The target is the chi subunit of DNA polymerase III from an unclassified Oleiphilus: MPRIDLYLLNEANFSEQIAFCCRLTEKALQQHSRIHIQTVDAIQNEALNSALWTFKLESFIPHSLGQNESESKTAPVIIDDKPLKSSLQKDDSLLILLRKQLPERLEDFSRLCLIIPNIEIEIQDARTLYKQLKSLGHEVHIHDLRKA

The starting design is a 64-residue minibinder: NVDVIEVEIDGKLRKFKQYGVDHESPLAVKALKEFLLKRGLIKDDEEAERIAREAMRKHFEKKQ

This is the structural model for those sequences.
């Protein structure tokens, strides 16, 4: 079973969700050989693609879009709004889930991270995912970053 | 983990950090090229590719 972390952000916007995703990806590459980021659509793909090149002034994170299979075979980070391809799975991989549906095979990942902006509909969707994960027997570690 | 890439831009040596690529590859060149373009450090696409290829070649040559 993967370790599951849910981050509830203080900020009520999607640009901070993307920024947090970039920071989490950078940190996670110290511990994981591959990071999968499952987005909601092609617009979010491009927002994350652009952000990973430039979120720090003097560093960058090599990454591939999942439809580019040759790049994805060696990429440390793969961004895709489509279902994950089993041919791209590696041992010790992390999934950052930005879409609203769980992947078919959670057991393929050592860790799952959810990043929830402080927006009511996003929190409602996160509650649905939380219930699904609990019903499947997972322990969910909640990181509530909202200020009182 | 963190790899420091040296790039010559307008006669000045710049240093940038990258994560997760440990060998010379098309992805390594693409990543540096895209970074240089997106940061506005190089404006011409062909020049950015030439500089990225040279920088990655030199970098991984040193690690041999």
């Amino acid at each position: 079973m993967p370790r599951i972390d849910l981050y509830l952000l203080n900020e009520a916007n999607f640009s901070e969700q993307i920024a947090f995703c970039c920071r989490l990806t950078e940190k996670a590459l110290q511990q994981h050989s591959r990071i999968h980021i499952q987005t909601v659509d092609a617009i979010q793909n491009e927002a994350l693609n652009s952000a990973l090149w430039t979120f720090k002034l003097e560093s960058f994170i090599p990454h591939s879009l999942g439809q580019n299979e040759s790049e994805s075979k060696t990429a440390p980070v793969i961004i895709d709004d489509k279902p994950l391809k089993s041919s791209l799975q590696k041992d010790d991989s992390l999934l950052i889930l930005l879409r609203k549906q769980l992947p078919e095979r959670l057991e393929d990942f050592s860790r799952l991270c959810l990043i929830i902006p402080n927006i009511e509909i996003e929190i409602q969707d996160a509650r649905t995912l939380y219930k699904q994960l609990k019903s499947l027997g997972h322990e969910v570690h909640i990181h509530d970053l909202r200020k009182a | 983990n963190v790899d420091v890439i040296e790039v010559e831009i307008d006669g000045k040596l710049r240093k940038f950090k990258q994560y997760g690529v440990d060998h010379e590859s098309p992805l390594a060149v693409k990543a540096l090229k895209e970074f240089l373009l997106k940061r506005g450090l190089i404006k011409d696409d062909e020049e950015a590719e030439r500089i990225a290829r040279e920088a990655m070649r030199k970098h991984f040559e040193k690690k041999q």

The site centres on a target loop, L57 to P62, with helical residues such as W53 and E71 nearby. The binder's second strand runs along this loop, its K17 forming backbone hydrogen bonds with the target's E58 and F60. The binder's first helix lies across the target's W53, L57, F60 and P62. All structures and binding effects here come from computation, not measurement.

Could F35L+R39N, in the binder's first helix, cost it some of its grip? No, the predicted grip stays about the same. Leucine keeps the target's F60 but lets go of L57, while asparagine loses arginine's hydrogen bond to the target's T54 backbone and only grazes L57. New contacts from the binder's L27 and M56 may compensate. The starting design remains the best design so far.

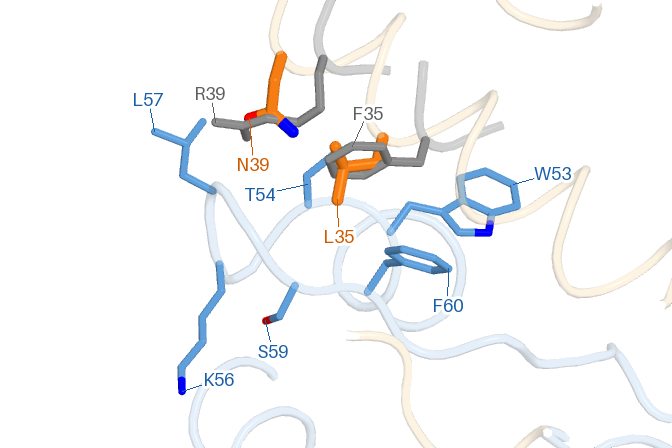
F35L+R39N near the target's T54, L57 and F60, with old side chains gray, new ones orange and target residues blue. Each close-up shows one of several predicted models, with close polar atoms joined by dashes; only those that persist from model to model count as bonds in the text.

Is L32G, in the same helix, something we would regret ordering? Probably; predicted binding gets worse. Leucine rests against the target's F60, and with glycine the binder finds no reliable placement. Removing the side chain likely both uncovers that ring and loosens the helix, so L32 stays.

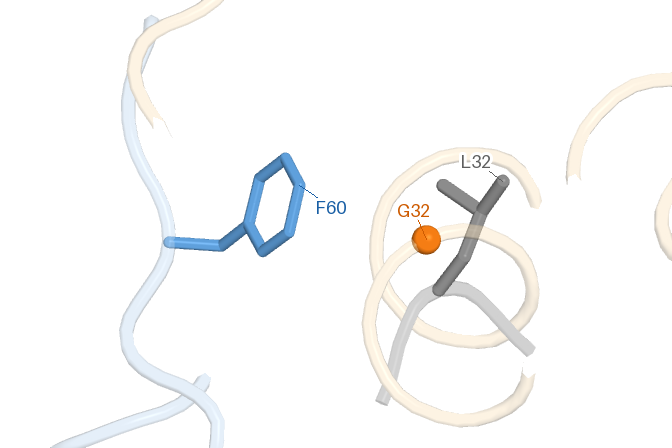
L32G beside the target's F60.

Should we prioritize F35M when choosing which binders to make? There is no particular reason to; predicted binding hardly changes. Methionine gives up the target's L57 but still meets F60, so a flexible, nonpolar side chain seems an adequate stand-in here. We keep F35.

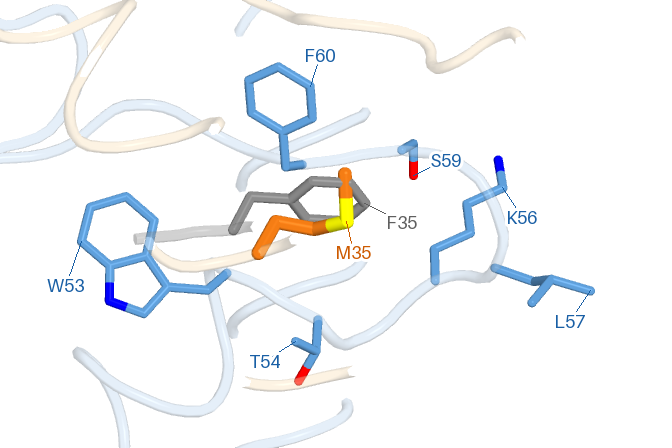
F35M with the target's W53, L57 and F60.

Does V21M+R39Q make the binder stick better? Yes, much better in the prediction, and the pair becomes the best design so far. In the loop after the binder's second strand, methionine meets the same target prolines as valine, P62 and P76. Glutamine stays against the target's L57 and moves the hydrogen bond from the backbone of T54 to that of K56. Either substitution could be responsible, since they arrive together.

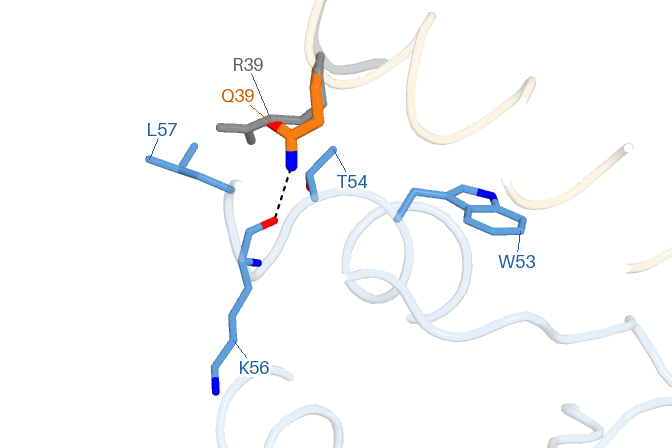
R39Q with the target's T54, K56 and L57.

Up, down or flat: binding after F16V, on the binder's second strand? Far down, by prediction. Valine touches the target's E58 and F60 just as phenylalanine does, so the identity of the partners does not explain the drop. Perhaps the broad ring covers them more fully or supports the binder's own fold. F16 stays.

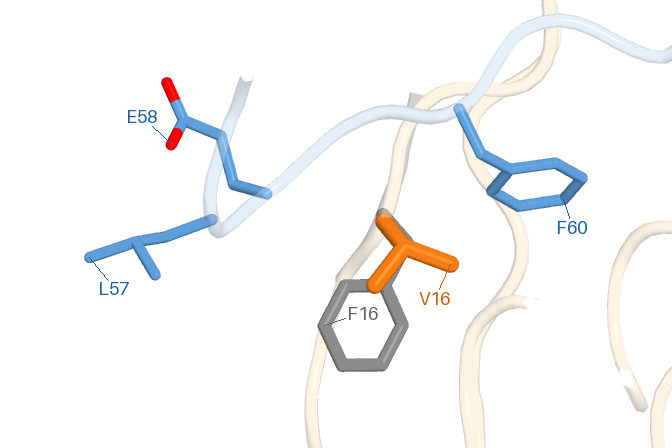
F16V beside the target's E58 and F60.

Could Q39D weaken the binder's hold? Yes, the modelled hold loosens greatly. Glutamine bonds to the target's K56 backbone and leans on L57, whereas the aspartate design has no dependable docked position. Aspartate is shorter, negatively charged and unable to donate a hydrogen bond, probably a poor match for backbone carbonyls. We keep Q39.

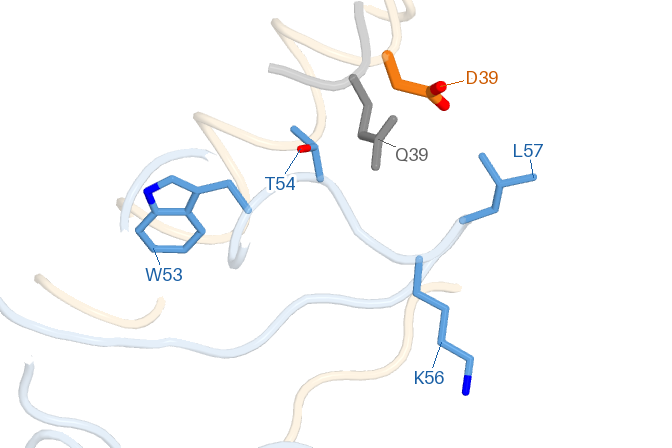
Q39D near the target's K56 and L57.

Would we regret ordering K38H, in the binder's first helix? No, it improves predicted binding and joins the best design so far. Both side chains lie against the target's W53, but a flat imidazole may suit the indole better than a flexible lysine does. The binder's neighbouring Q39 also gains a hydrogen bond to the W53 backbone, which could contribute.

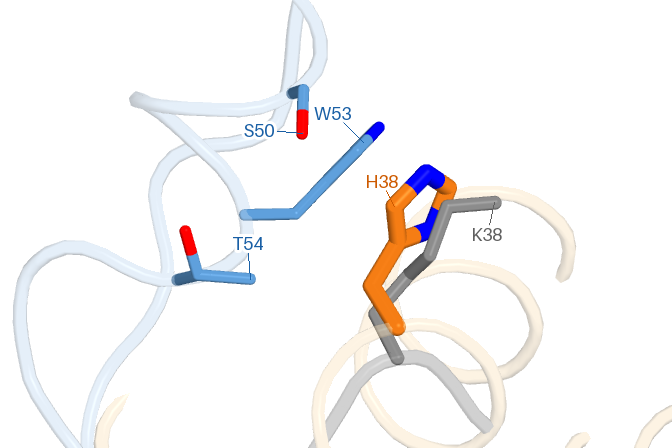
K38H beside the target's W53.

Does Q39L deserve priority? No, predicted binding falls, and glutamine stays. Leucine preserves the contact with the target's L57 but cannot make the hydrogen bonds to the W53 and K56 backbone. This step suggests that the amide contributes something nonpolar contact alone cannot replace.

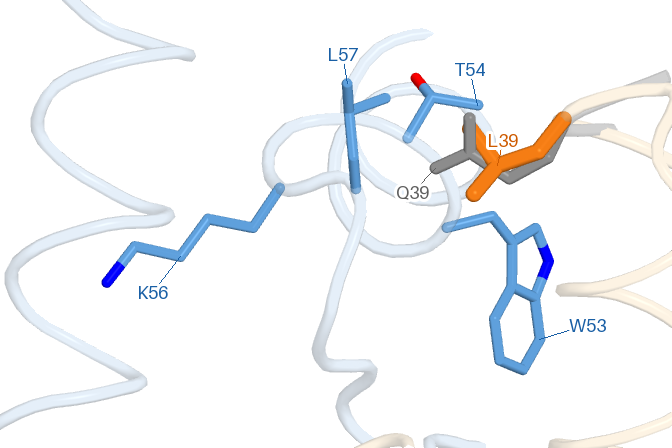
Q39L with the target's W53, K56 and L57.

What is your view of K17D+L27R: does the binder stick better? No, it is predicted to bind far worse, and both are dropped. On the strand, aspartate keeps the backbone pairing but loses lysine's contact with the target's S59, and it puts a negative charge near the target's E58. On the helix, arginine leaves the target's A75 and hydrogen-bonds to T74 and the E71 backbone, while several other binder residues lose contacts. We cannot divide the blame between the two.

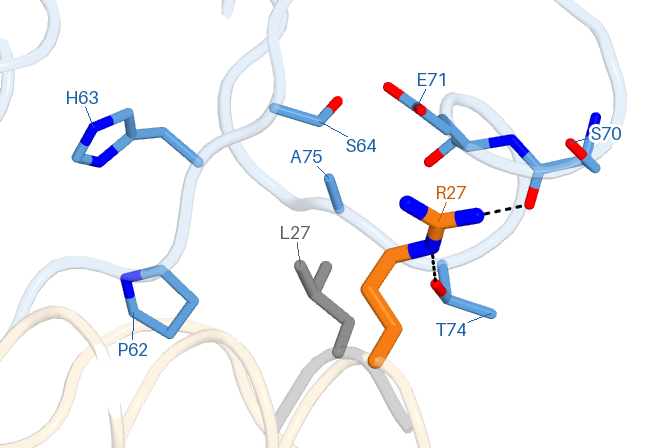
L27R with the target's E71, T74 and A75.

Up, down or flat after Y19H, on the binder's second strand? Up, in the model, so histidine is carried forward. Like tyrosine, it hydrogen-bonds to the target's E26 and pairs with the F60 backbone, although it sheds contacts with S59 and I61 at this step. The smaller polar ring may sit more comfortably by the glutamate, but the contacts alone do not account for the gain.

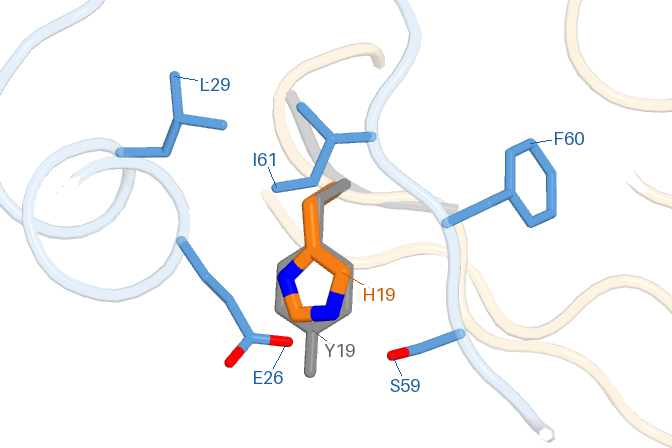
Y19H with the target's E26, F60 and I61.

Might M56F, in the binder's second helix, cost some grip? Yes, the predicted grip loosens. Methionine only brushes the target's F60, and phenylalanine makes no lasting contact with the target at all. So small a contact hardly explains the loss; the rigid ring may fit the binder's interior less well. The binder keeps M56.

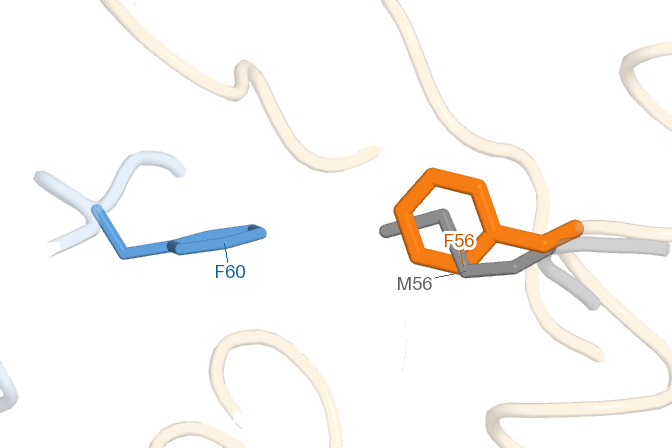
The binder's M56F near the target's F60.

Is L27A an order we would regret? Probably, as computed binding gets worse. Leucine reaches from the binder's first helix to the target's E71 and A75, while alanine merely skims T74. This edge of the site appears to need a longer side chain, so L27 stays.

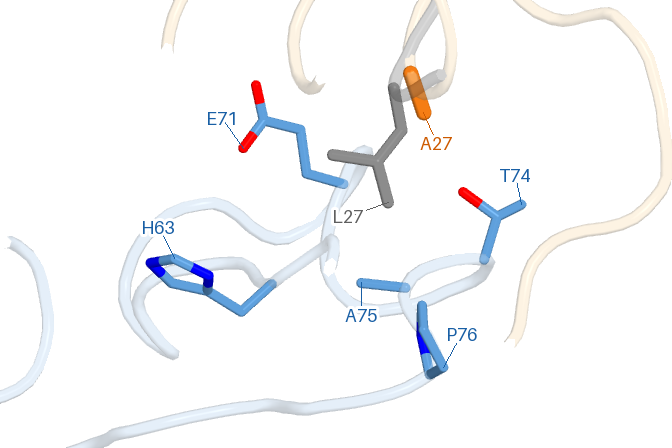
L27A with the target's E71, T74 and A75.

Should Q18K move up our list? Not especially; predicted binding is essentially unchanged. At this strand position, lysine lies against the target's F60 and P62 as glutamine does. The carbon chain they share probably supplies the contact, with little gained by swapping an amide tip for a charged one. The substitution is not kept.

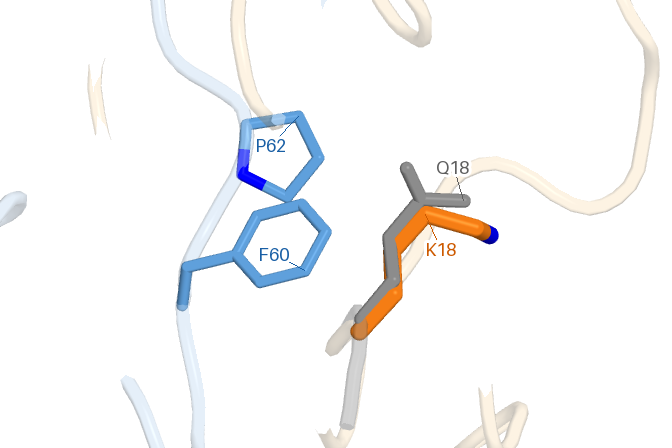
Q18K beside the target's F60 and P62.

Does Q18M help the binder stick? Yes, predicted binding improves, making this the best design so far. The target partners are still F60 and P62, but now a side chain of similar length is nonpolar all the way along. That plausibly suits two hydrophobic rings better than a polar tip does.

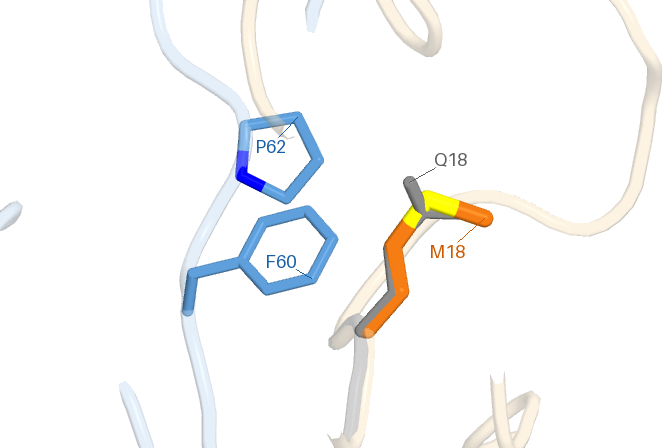
Q18M beside the target's F60 and P62.

Which way does binding go after M18A: up, down or flat? Down, the prediction says, so methionine stays. Alanine still touches the target's F60 but no longer reaches P62. Taken together, the variants here suggest that length is needed to span both rings, and that nonpolar character adds a further benefit.

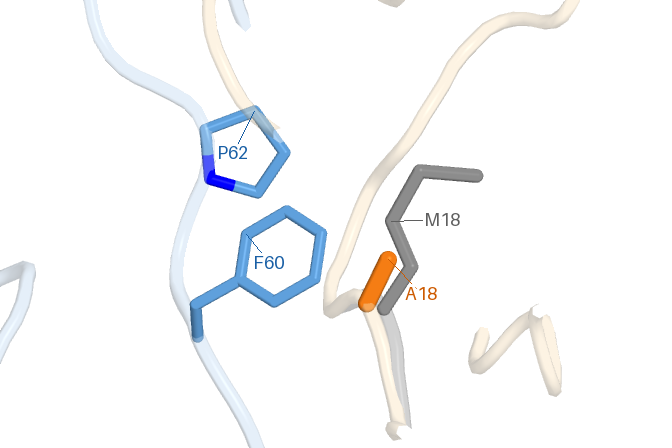
M18A beside the target's F60 and P62.

Could F35L, this time alone, cost the binder some grip? Yes, a great deal in the prediction, and F35 is retained. Phenylalanine now touches the target's W53, L57, S59 and F60, and leucine keeps only F60. Lost coverage is a possible cause, though methionine also met only F60 without harm. Leucine itself was tolerated earlier alongside R39N, so the surrounding design may matter.

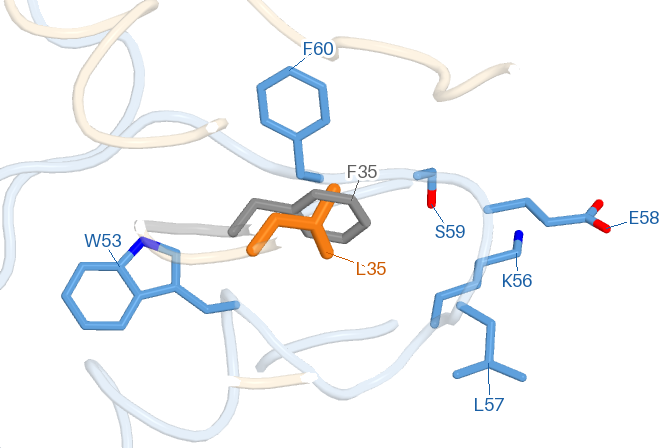
F35L with the target's W53, L57, S59 and F60.

Would we be sorry to have ordered A31R, in the binder's first helix? Very likely; modelled binding is much worse. Alanine nestles against the target's W53, F60 and P62. Arginine leaves F60 and reaches out to form hydrogen bonds with the target's S64 and H63 backbone, plus a salt bridge with E71. Meanwhile the binder's F16, L27 and K30 each lose a contact, suggesting that the bulk disturbs the close fit. A31 stays.

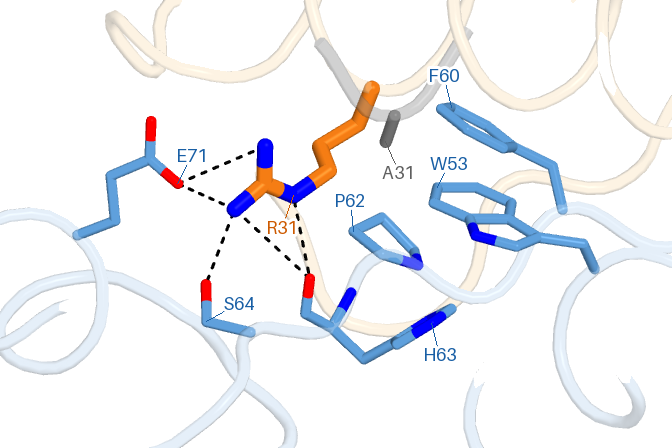
A31R with the target's W53, F60, P62, H63, S64 and E71.

Should we give F35T priority? Nothing argues for it; predicted binding is about level, and it is not adopted. Threonine keeps only the target's F60, just as leucine does, so lost coverage cannot be the whole story at this position. New hydrogen bonds may compensate: the binder's H19 bonds to the target's S59, and Q39 to the backbone of E58 and S59.

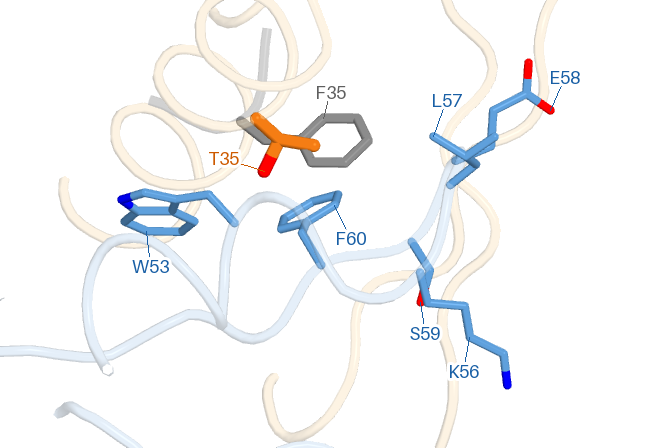
F35T with the target's L57, E58, S59 and F60.

The best design overall carries Q18M+Y19H+V21M+K38H+R39Q and is predicted to bind far better than the start, with a confidently modelled interface: NVDVIEVEIDGKLRKFKMHGMDHESPLAVKALKEFLLHQGLIKDDEEAERIAREAMRKHFEKKQ

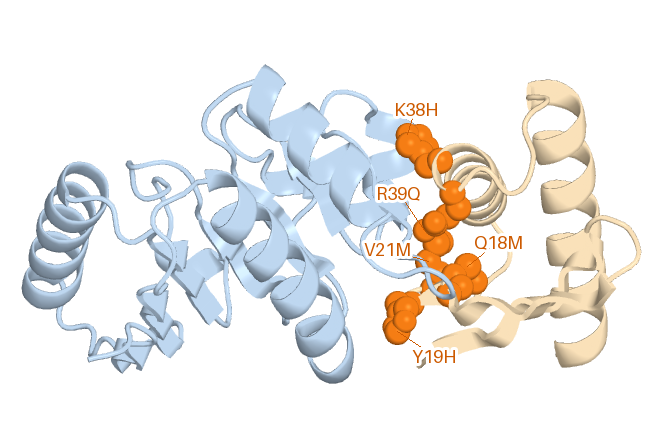
The whole final complex, with the target pale blue, the binder pale orange and the side chains that differ from the start as orange spheres.

So what does this target want from a binder? The predictions favor a strand paired with the backbone of the target's E58 and F60, and nonpolar side chains gathered around its F60 and P62. On the binder, that means a large ring at 16, a long nonpolar methionine at 18, a small alanine at 31 and leucine at 32. Phenylalanine serves at 35, where methionine and threonine are each tolerated in the design tested but leucine is risky.

Around that centre, the predictions favor histidine at binder position 19 by the target's E26, histidine at 38 against W53, leucine at 27 by E71 and A75, and glutamine at 39 to hydrogen-bond with the target's backbone. Methionine at 21 comes with the gain it shares with R39Q, its own part unknown. The predictions argue against trimming binder positions 16, 18, 27 or 32, putting aspartate or leucine at 39, placing phenylalanine at 56, combining K17D+L27R, or crowding 31 with arginine, even when that adds polar bonds.